# Shaping a minibinder against a DUF4160 protein

The target is a DUF4160 domain-containing protein from Bacteriovoracaceae, and the binder is a helical minibinder of 84 residues.

Target sequence: MPKLYEYKGLVIFFYSNEHEPIHVHAQYGDTEGKIEIVLLMGQIVGLKYERVTGRKSLNRSKRLQFEKLVKVLADEIVQSWINYFVLHKKIITKKIDLKL

Starting binder: DMSEEEIEAVVRRAFNEYRDVSVAFYRRRDPRKARKIRKLFNDRFFREYKRIFKLAYKFFSGETAAPRAVEVINFRFRRHIDAL

A model of the two together, with the target as the first chain:
Amino acid sequence: MPKLYEYKGLVIFFYSNEHEPIHVHAQYGDTEGKIEIVLLMGQIVGLKYERVTGRKSLNRSKRLQFEKLVKVLADEIVQSWINYFVLHKKIITKKIDLKL
Amino acid sequence: DMSEEEIEAVVRRAFNEYRDVSVAFYRRRDPRKARKIRKLFNDRFFREYKRIFKLAYKFFSGETAAPRAVEVINFRFRRHIDAL
Repeated sequence: MPKLYEYKGLVIFFYSNEHEPIHVHAQYGDTEGKIEIVLLMGQIVGLKYERVTGRKSLNRSKRLQFEKLVKVLADEIVQSWINYFVLHKKIITKKIDLKL
Repeated sequence: DMSEEEIEAVVRRAFNEYRDVSVAFYRRRDPRKARKIRKLFNDRFFREYKRIFKLAYKFFSGETAAPRAVEVINFRFRRHIDAL
């Protein structure tokens, strides 16, 4: 489970066996959510928050933090996804101190 | 599954379309950059584009693998255009 970011108890990560579409996950304690990152013509055109089946949902505050993080970091997240899944490179976890 | 010939055709079409869209975007905005982009899309760049397409195509597998691979590779290669 490659961990991308840590932010105020949120852990942002990929599942190593995820095939499609591009999803980034966040967990906070026993709660979890995911965001699909939609590409068109090589550009990010959409971010879609989704529940994770069988997991408790992020509370509203943590969901909003997660959505803001992904909006700011979307390009870096997709590059990490490509590096990890397509190019087989390691992920180095970053701690985030950004004010959201 | 696509044959090697089908892969070559798909990749060539995607590469040429990406070049043309990128050049068209800059043609009036920054003509010098538009010329640099056309020069960037040479045979060496095509070989790298195809190599990474094949890796992404294997990863996605399935009926939509080719268009998804194209989207991912175009996203990856945008950085080369932005750097010009």

The target site combines a helical surface, carrying acidic D75 and hydrophobic V78, W81, I82, F85 and V86, with two strands and their connecting loop, from L39 to I44. A more polar target loop, E18 to P21, completes it.

All structures and binding effects here are computed predictions, not experimental measurements. Each variant makes one or two replacements in the binder and is compared with the current lead, the best design so far.

## Variant 1

R to H at position 68 outperforms the starting design in silico. In binder helix 4, arginine forms a salt bridge with target E20, whereas histidine rests against target P21. The ion pair is apparently dispensable, perhaps because holding a long, charged side chain in place has its own cost. This variant becomes the current lead.

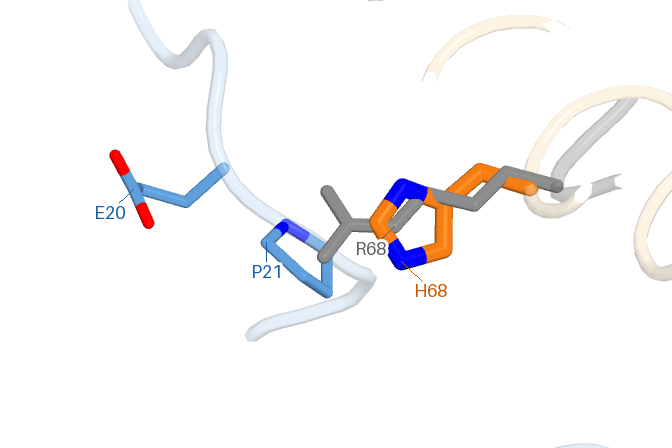
R to H at position 68 near target E20 and P21, with the old side chain gray, the new one orange and target residues blue. Dashes in these pictures mark polar contacts in a single prediction; only those that persist from model to model count as bonds in the text.

## Variant 2

F to L at position 75, with R to K at position 78, is predicted to be severely damaging. In the lead's helix 4, F75 contacts target L39, G42, I44, D75, V78 and I82, while binder R78 pairs with target D75 and hydrogen-bonds to the G42 backbone. Both replacements look conservative, yet the variant cannot be placed reliably on the target.

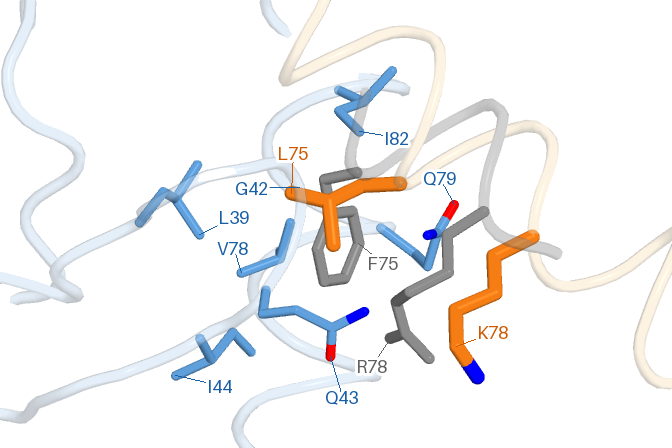
F to L at position 75 and R to K at position 78, near target L39, G42, V78 and I82.

## Variant 3

On its own, F to A at position 75 greatly underperforms in silico. Again, no dependable bound arrangement emerges. A methyl group cannot span the target's strands and helix as a phenyl ring does, which suggests that binder F75 is an anchor.

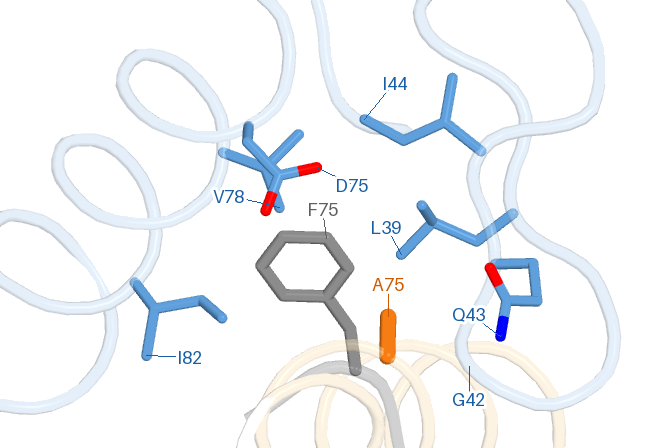
F to A at position 75, overlaid on the earlier design's pose, with target L39, I44, V78 and I82.

## Variant 4

A to W at position 56 is predicted to be highly damaging. The alanine, in binder helix 3, sits against target V86. Tryptophan also reaches target I82 and L87, but binder F59 shifts away from target E18, H19 and W81. The added bulk probably disturbs a close fit.

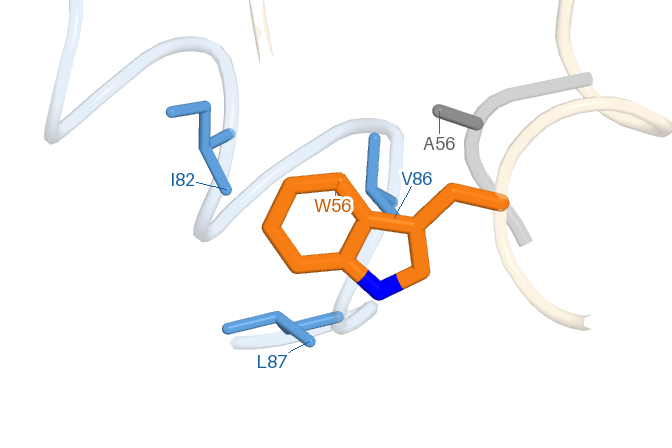
A to W at position 56, beside target I82, V86 and L87.

## Variant 5

L to R at position 55 and F to Q at position 59 are predicted to be tolerated together, without improvement. In binder helix 3, R55 turns a glancing contact with target V86 into packing and a backbone hydrogen bond. Binder Q59 loses target E18 and H19, keeps W81 and F85, and hydrogen-bonds to the F85 backbone. Gains and losses may cancel, and neither replacement is kept.

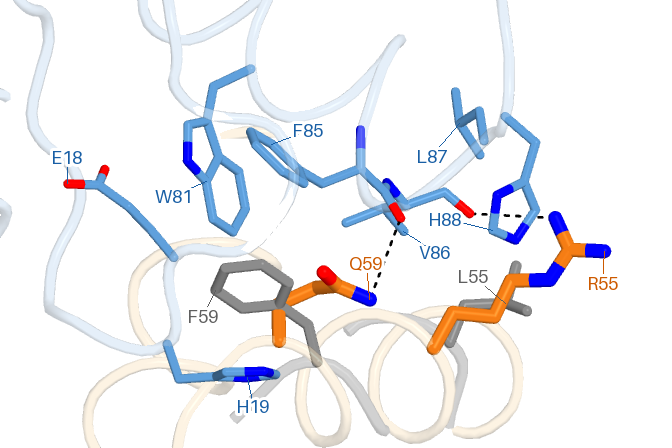
L to R at position 55 and F to Q at position 59, near target H19, W81, F85 and V86.

## Variant 6

Combining F to V at position 59 with R to P at position 76 leaves predicted performance about level. Valine still meets target W81 and F85, adds V86, and makes a backbone hydrogen bond to H19. Proline, like arginine, contacts target I82. Proline usually strains a helix, and the contacts do not explain its tolerance here. The lead is unchanged.

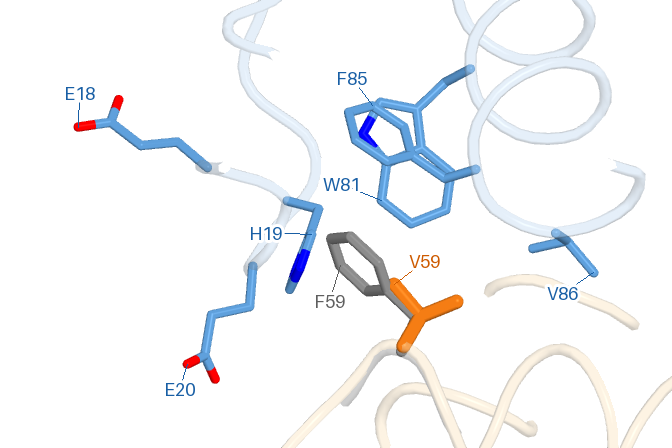
F to V at position 59, with target H19, W81, F85 and V86.

## Variant 7

H to L at position 68 roughly matches the current lead in silico. Leucine only grazes target P21, where histidine makes fuller contact. The earlier gain may therefore owe more to removing arginine than to adding histidine. Binder H68 stays.

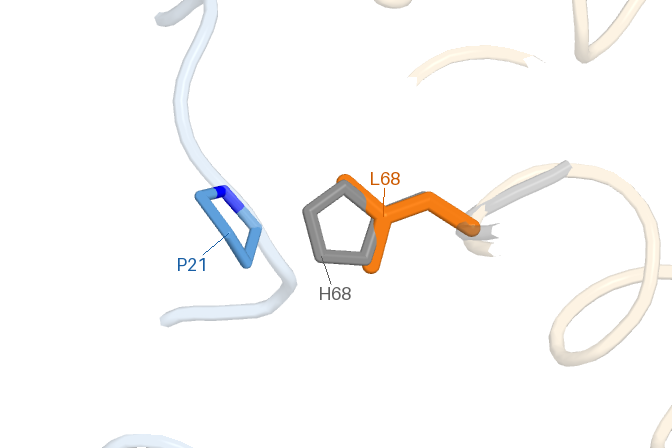
H to L at position 68, next to target P21.

## Variant 8

E to W at position 71, with R to L at position 79, underperforms badly in silico. In binder helix 4, E71 lies against target L39 and L40 and hydrogen-bonds to the M41 backbone. Tryptophan covers this stretch but loses the bond, and binder V72 and F75 lose target W81 and I82, respectively. Either residue at binder position 79 merely brushes target Q79, so tryptophan is the likelier cause, though it is not tested alone.

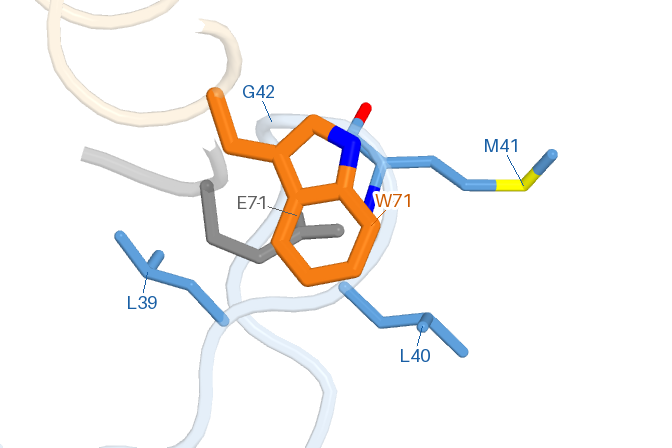
E to W at position 71, against target L39, L40, M41 and G42.

## Variant 9

R to V at position 76 and R to M at position 79 are together predicted to be advantageous. Valine has less contact with target I82 than arginine does, while methionine exchanges a marginal contact with target Q79 for packing against target D75. Binder Y18 gains a hydrogen bond to the target M41 backbone, although a few packing contacts disappear elsewhere. Uncharged side chains may suit the edge of this hydrophobic patch, but their contributions cannot be separated. Both join H68 in the current lead.

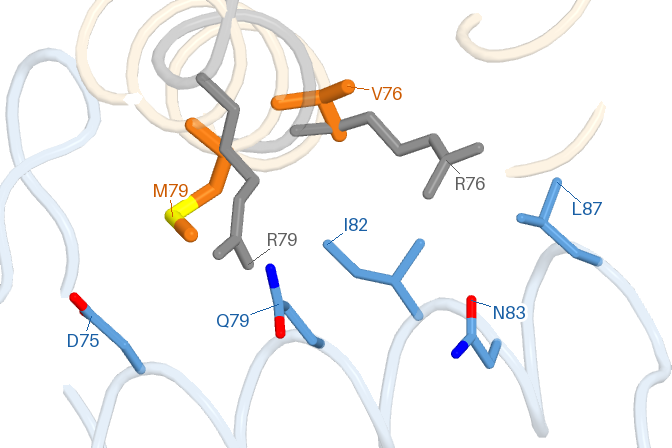
R to V at position 76 and R to M at position 79, near target D75, Q79 and I82.

## Variant 10

Tried alone, L to R at position 55 is predicted to be neutral. Leucine skims target V86 and L87, and arginine settles more fully on V86. The position seems peripheral enough to accept a charge, but the replacement is not carried forward.

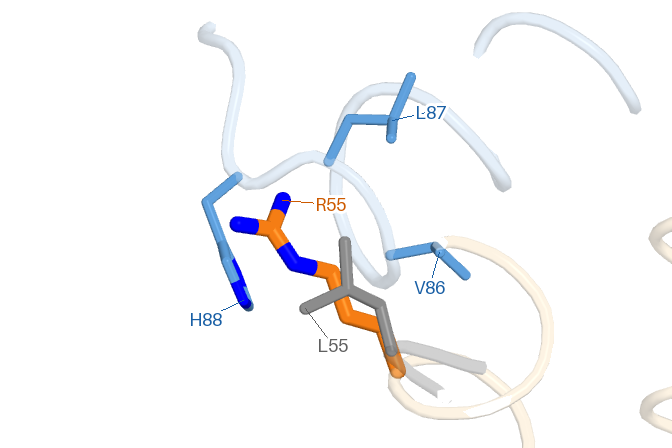
L to R at position 55, beside target V86, L87 and H88.

## Variant 11

A large predicted loss follows F to R at position 75. Arginine keeps the ring's contacts with target L39, V78 and I82, hydrogen-bonds to the G42 backbone and forms a salt bridge with D75. Meanwhile, binder R78 loses its own bridge to that aspartate. The new bonds probably cannot repay the cost of placing a charge among hydrophobic residues.

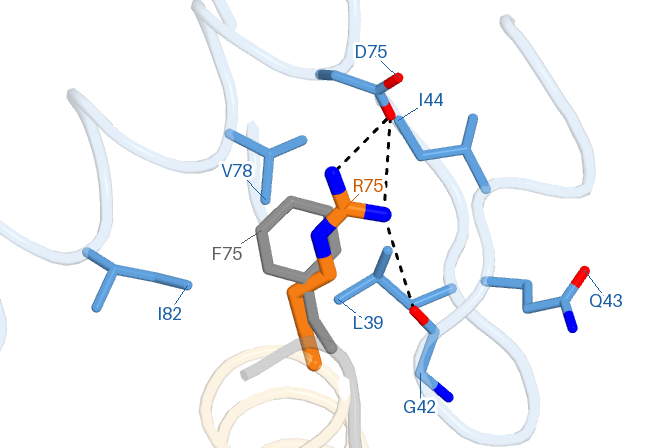
F to R at position 75, among target L39, G42, D75, V78 and I82.

## Variant 12

E to N at position 71, paired with R to K at position 78, strongly underperforms in silico. The shorter asparagine keeps the hydrogen bond to target M41 but loses the one to G42, along with packing on L40. Lysine preserves the salt bridge to target D75 but also loses its bond to G42. Binder Y18 lets go of target M41. Together, these losses suggest that gripping this loop matters.

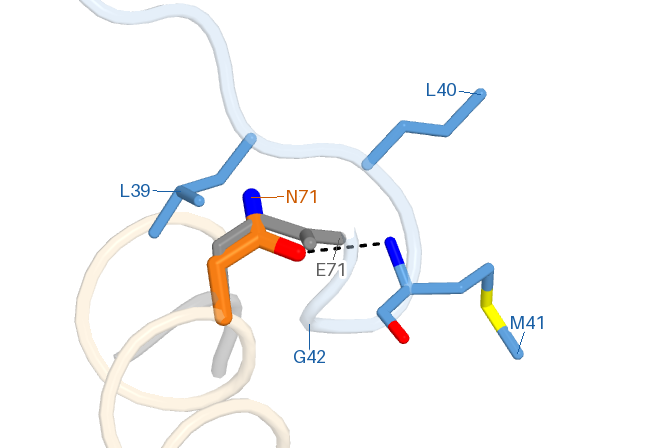
E to N at position 71, with target L39, L40, M41 and G42.

## Variant 13

A to W at position 56 with F to Y at position 75 is predicted to be very damaging. Tyrosine retains much of phenylalanine's packing and hydrogen-bonds to target D75. Tryptophan still contacts target V86, but binder F59 again loses target E18 and H19. Because tryptophan alone is damaging in variant 4, tyrosine's own effect remains uncertain.

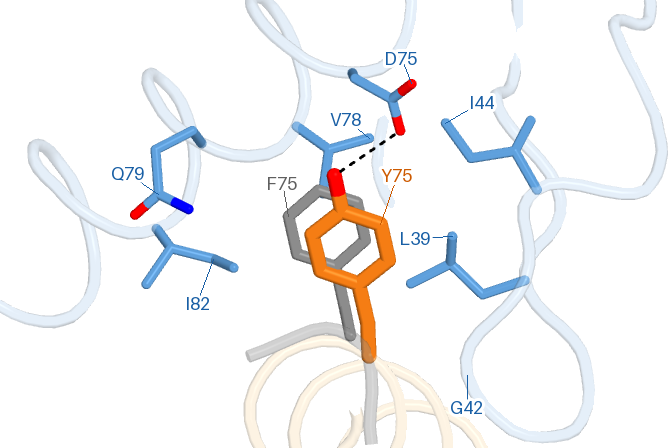
F to Y at position 75, among target L39, D75, V78 and I82.

## Variant 14

N to Y at position 74 makes little difference in silico. Both side chains lean from binder helix 4 onto target M41, so there appears to be room for a ring but no reward for it. The lead keeps asparagine.

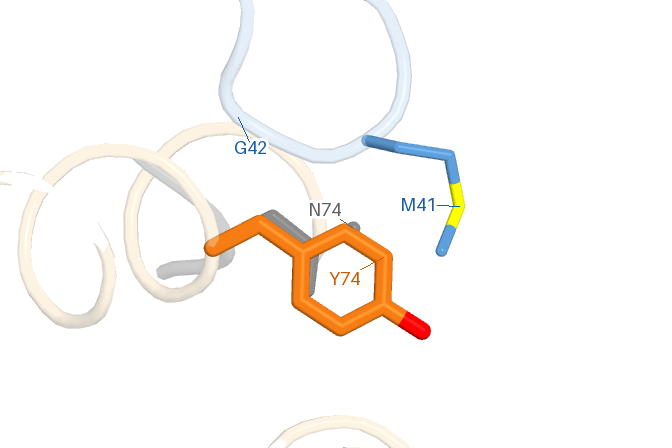
N to Y at position 74, near target M41 and G42.

## Variant 15

With Y to L at position 18 and N to L at position 74, the binder underperforms in silico. Y18, in binder helix 1, touches target M41 and hydrogen-bonds to its backbone, whereas L18 makes no lasting contact. Binder L74 still meets that methionine. Losing tyrosine's reach and hydroxyl is the plausible cause, though the pair does not isolate it.

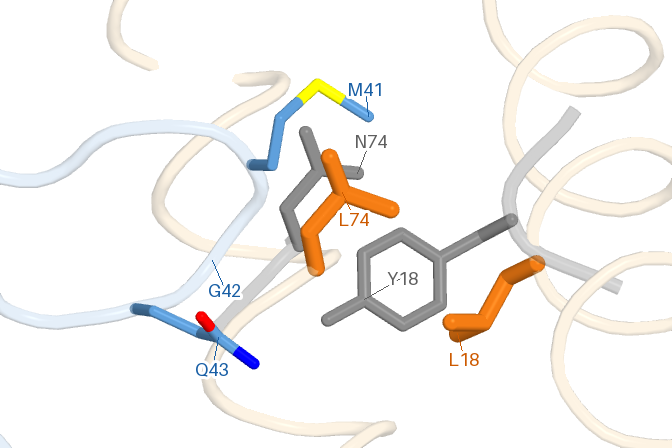
Y to L at position 18 and N to L at position 74, with target M41, G42 and Q43.

## Variant 16

Heavy damage is predicted for I to K at position 52 with N to G at position 74. In binder helix 3, isoleucine hardly reaches target V86 and L87, while lysine lies against hydrophobic L87. Glycine gives up packing on target M41, as does binder Y18, and binder E71 loses its bond to target G42. The added charge, glycine's tendency to loosen helices, or both could be responsible.

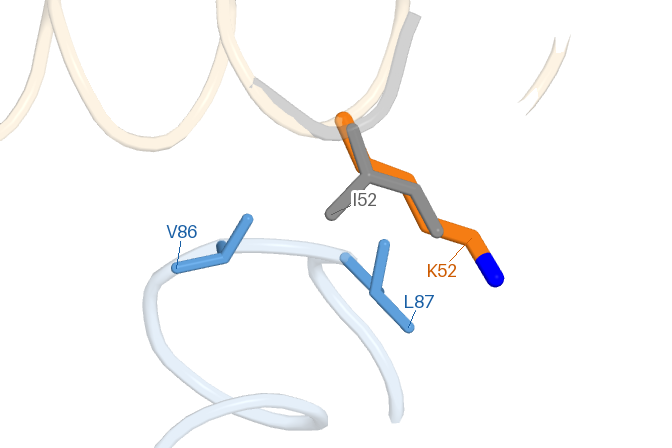
I to K at position 52, beside target V86 and L87.

## Variant 17

R to N at position 78 falls far behind the current lead in silico. Asparagine keeps the hydrogen bond to the target G42 backbone but loses the D75 salt bridge and the packing on G42 and Q43. Arginine's combination of length, charge and hydrogen-bond donors probably lets it engage the target's helix and loop at once.

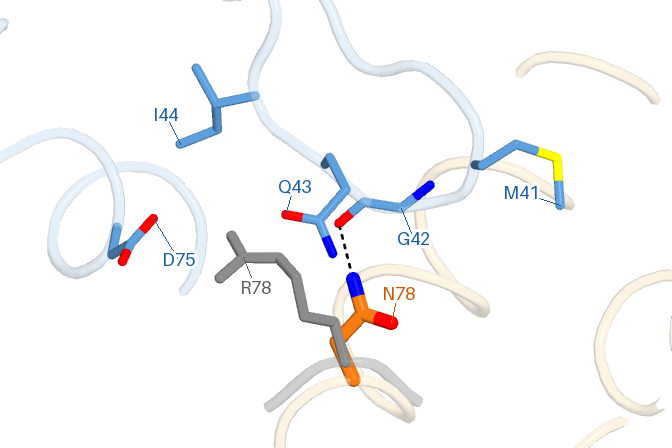
R to N at position 78, near target G42, Q43 and D75.

## Variant 18

F to I at position 75 is predicted to be sharply damaging. Isoleucine holds on to target L39, V78 and I82 but misses D75 and Q79. Hydrophobicity alone seems insufficient, since a short, branched side chain cannot reproduce the ring's broad surface.

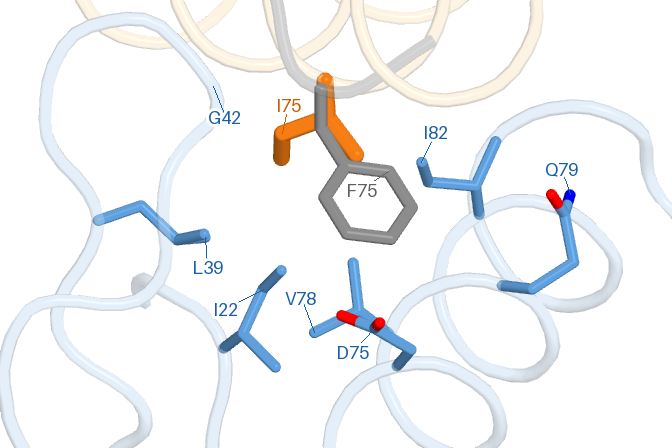
F to I at position 75, among target L39, D75, V78, Q79 and I82.

## The final design and what the target favors

The best design is variant 9, which far outperforms the start in silico and has a confidently predicted interface. It carries R to H at position 68, R to V at position 76 and R to M at position 79.

Final binder: DMSEEEIEAVVRRAFNEYRDVSVAFYRRRDPRKARKIRKLFNDRFFREYKRIFKLAYKFFSGETAAPHAVEVINFVFRMHIDAL

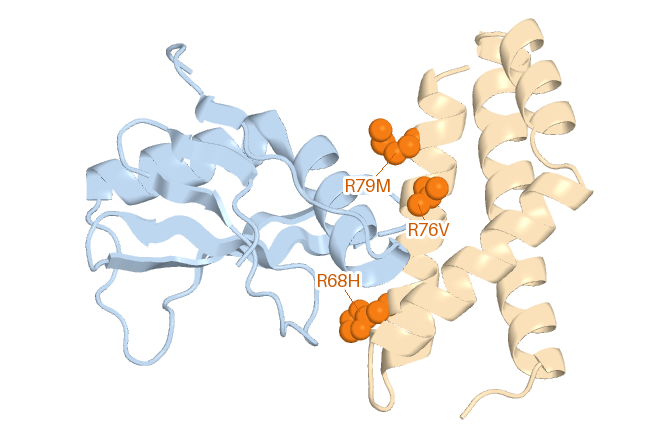
The final complex, with the target pale blue, the binder pale orange and side chains that differ from the start as orange spheres.

The predictions favor an interface built on binder helix 4. Phenylalanine at position 75 covers target L39, V78 and I82, and arginine at position 78 links target D75 with the G42 backbone. Binder E71 and Y18 hydrogen-bond to the backbone of that same loop, although the evidence for them comes from paired replacements.

Around this core, the predictions favor a small residue at binder position 56, histidine or leucine over arginine at 68, and valine with methionine over the arginines at 76 and 79. Binder positions 55, 59 and 74 accept some variety. The changes to avoid are a smaller or charged side chain at 75, bulk at 56, shortening at 78, and combinations that loosen the hold on target M41 and G42. Extra contacts elsewhere do not appear to make up for disturbing this core.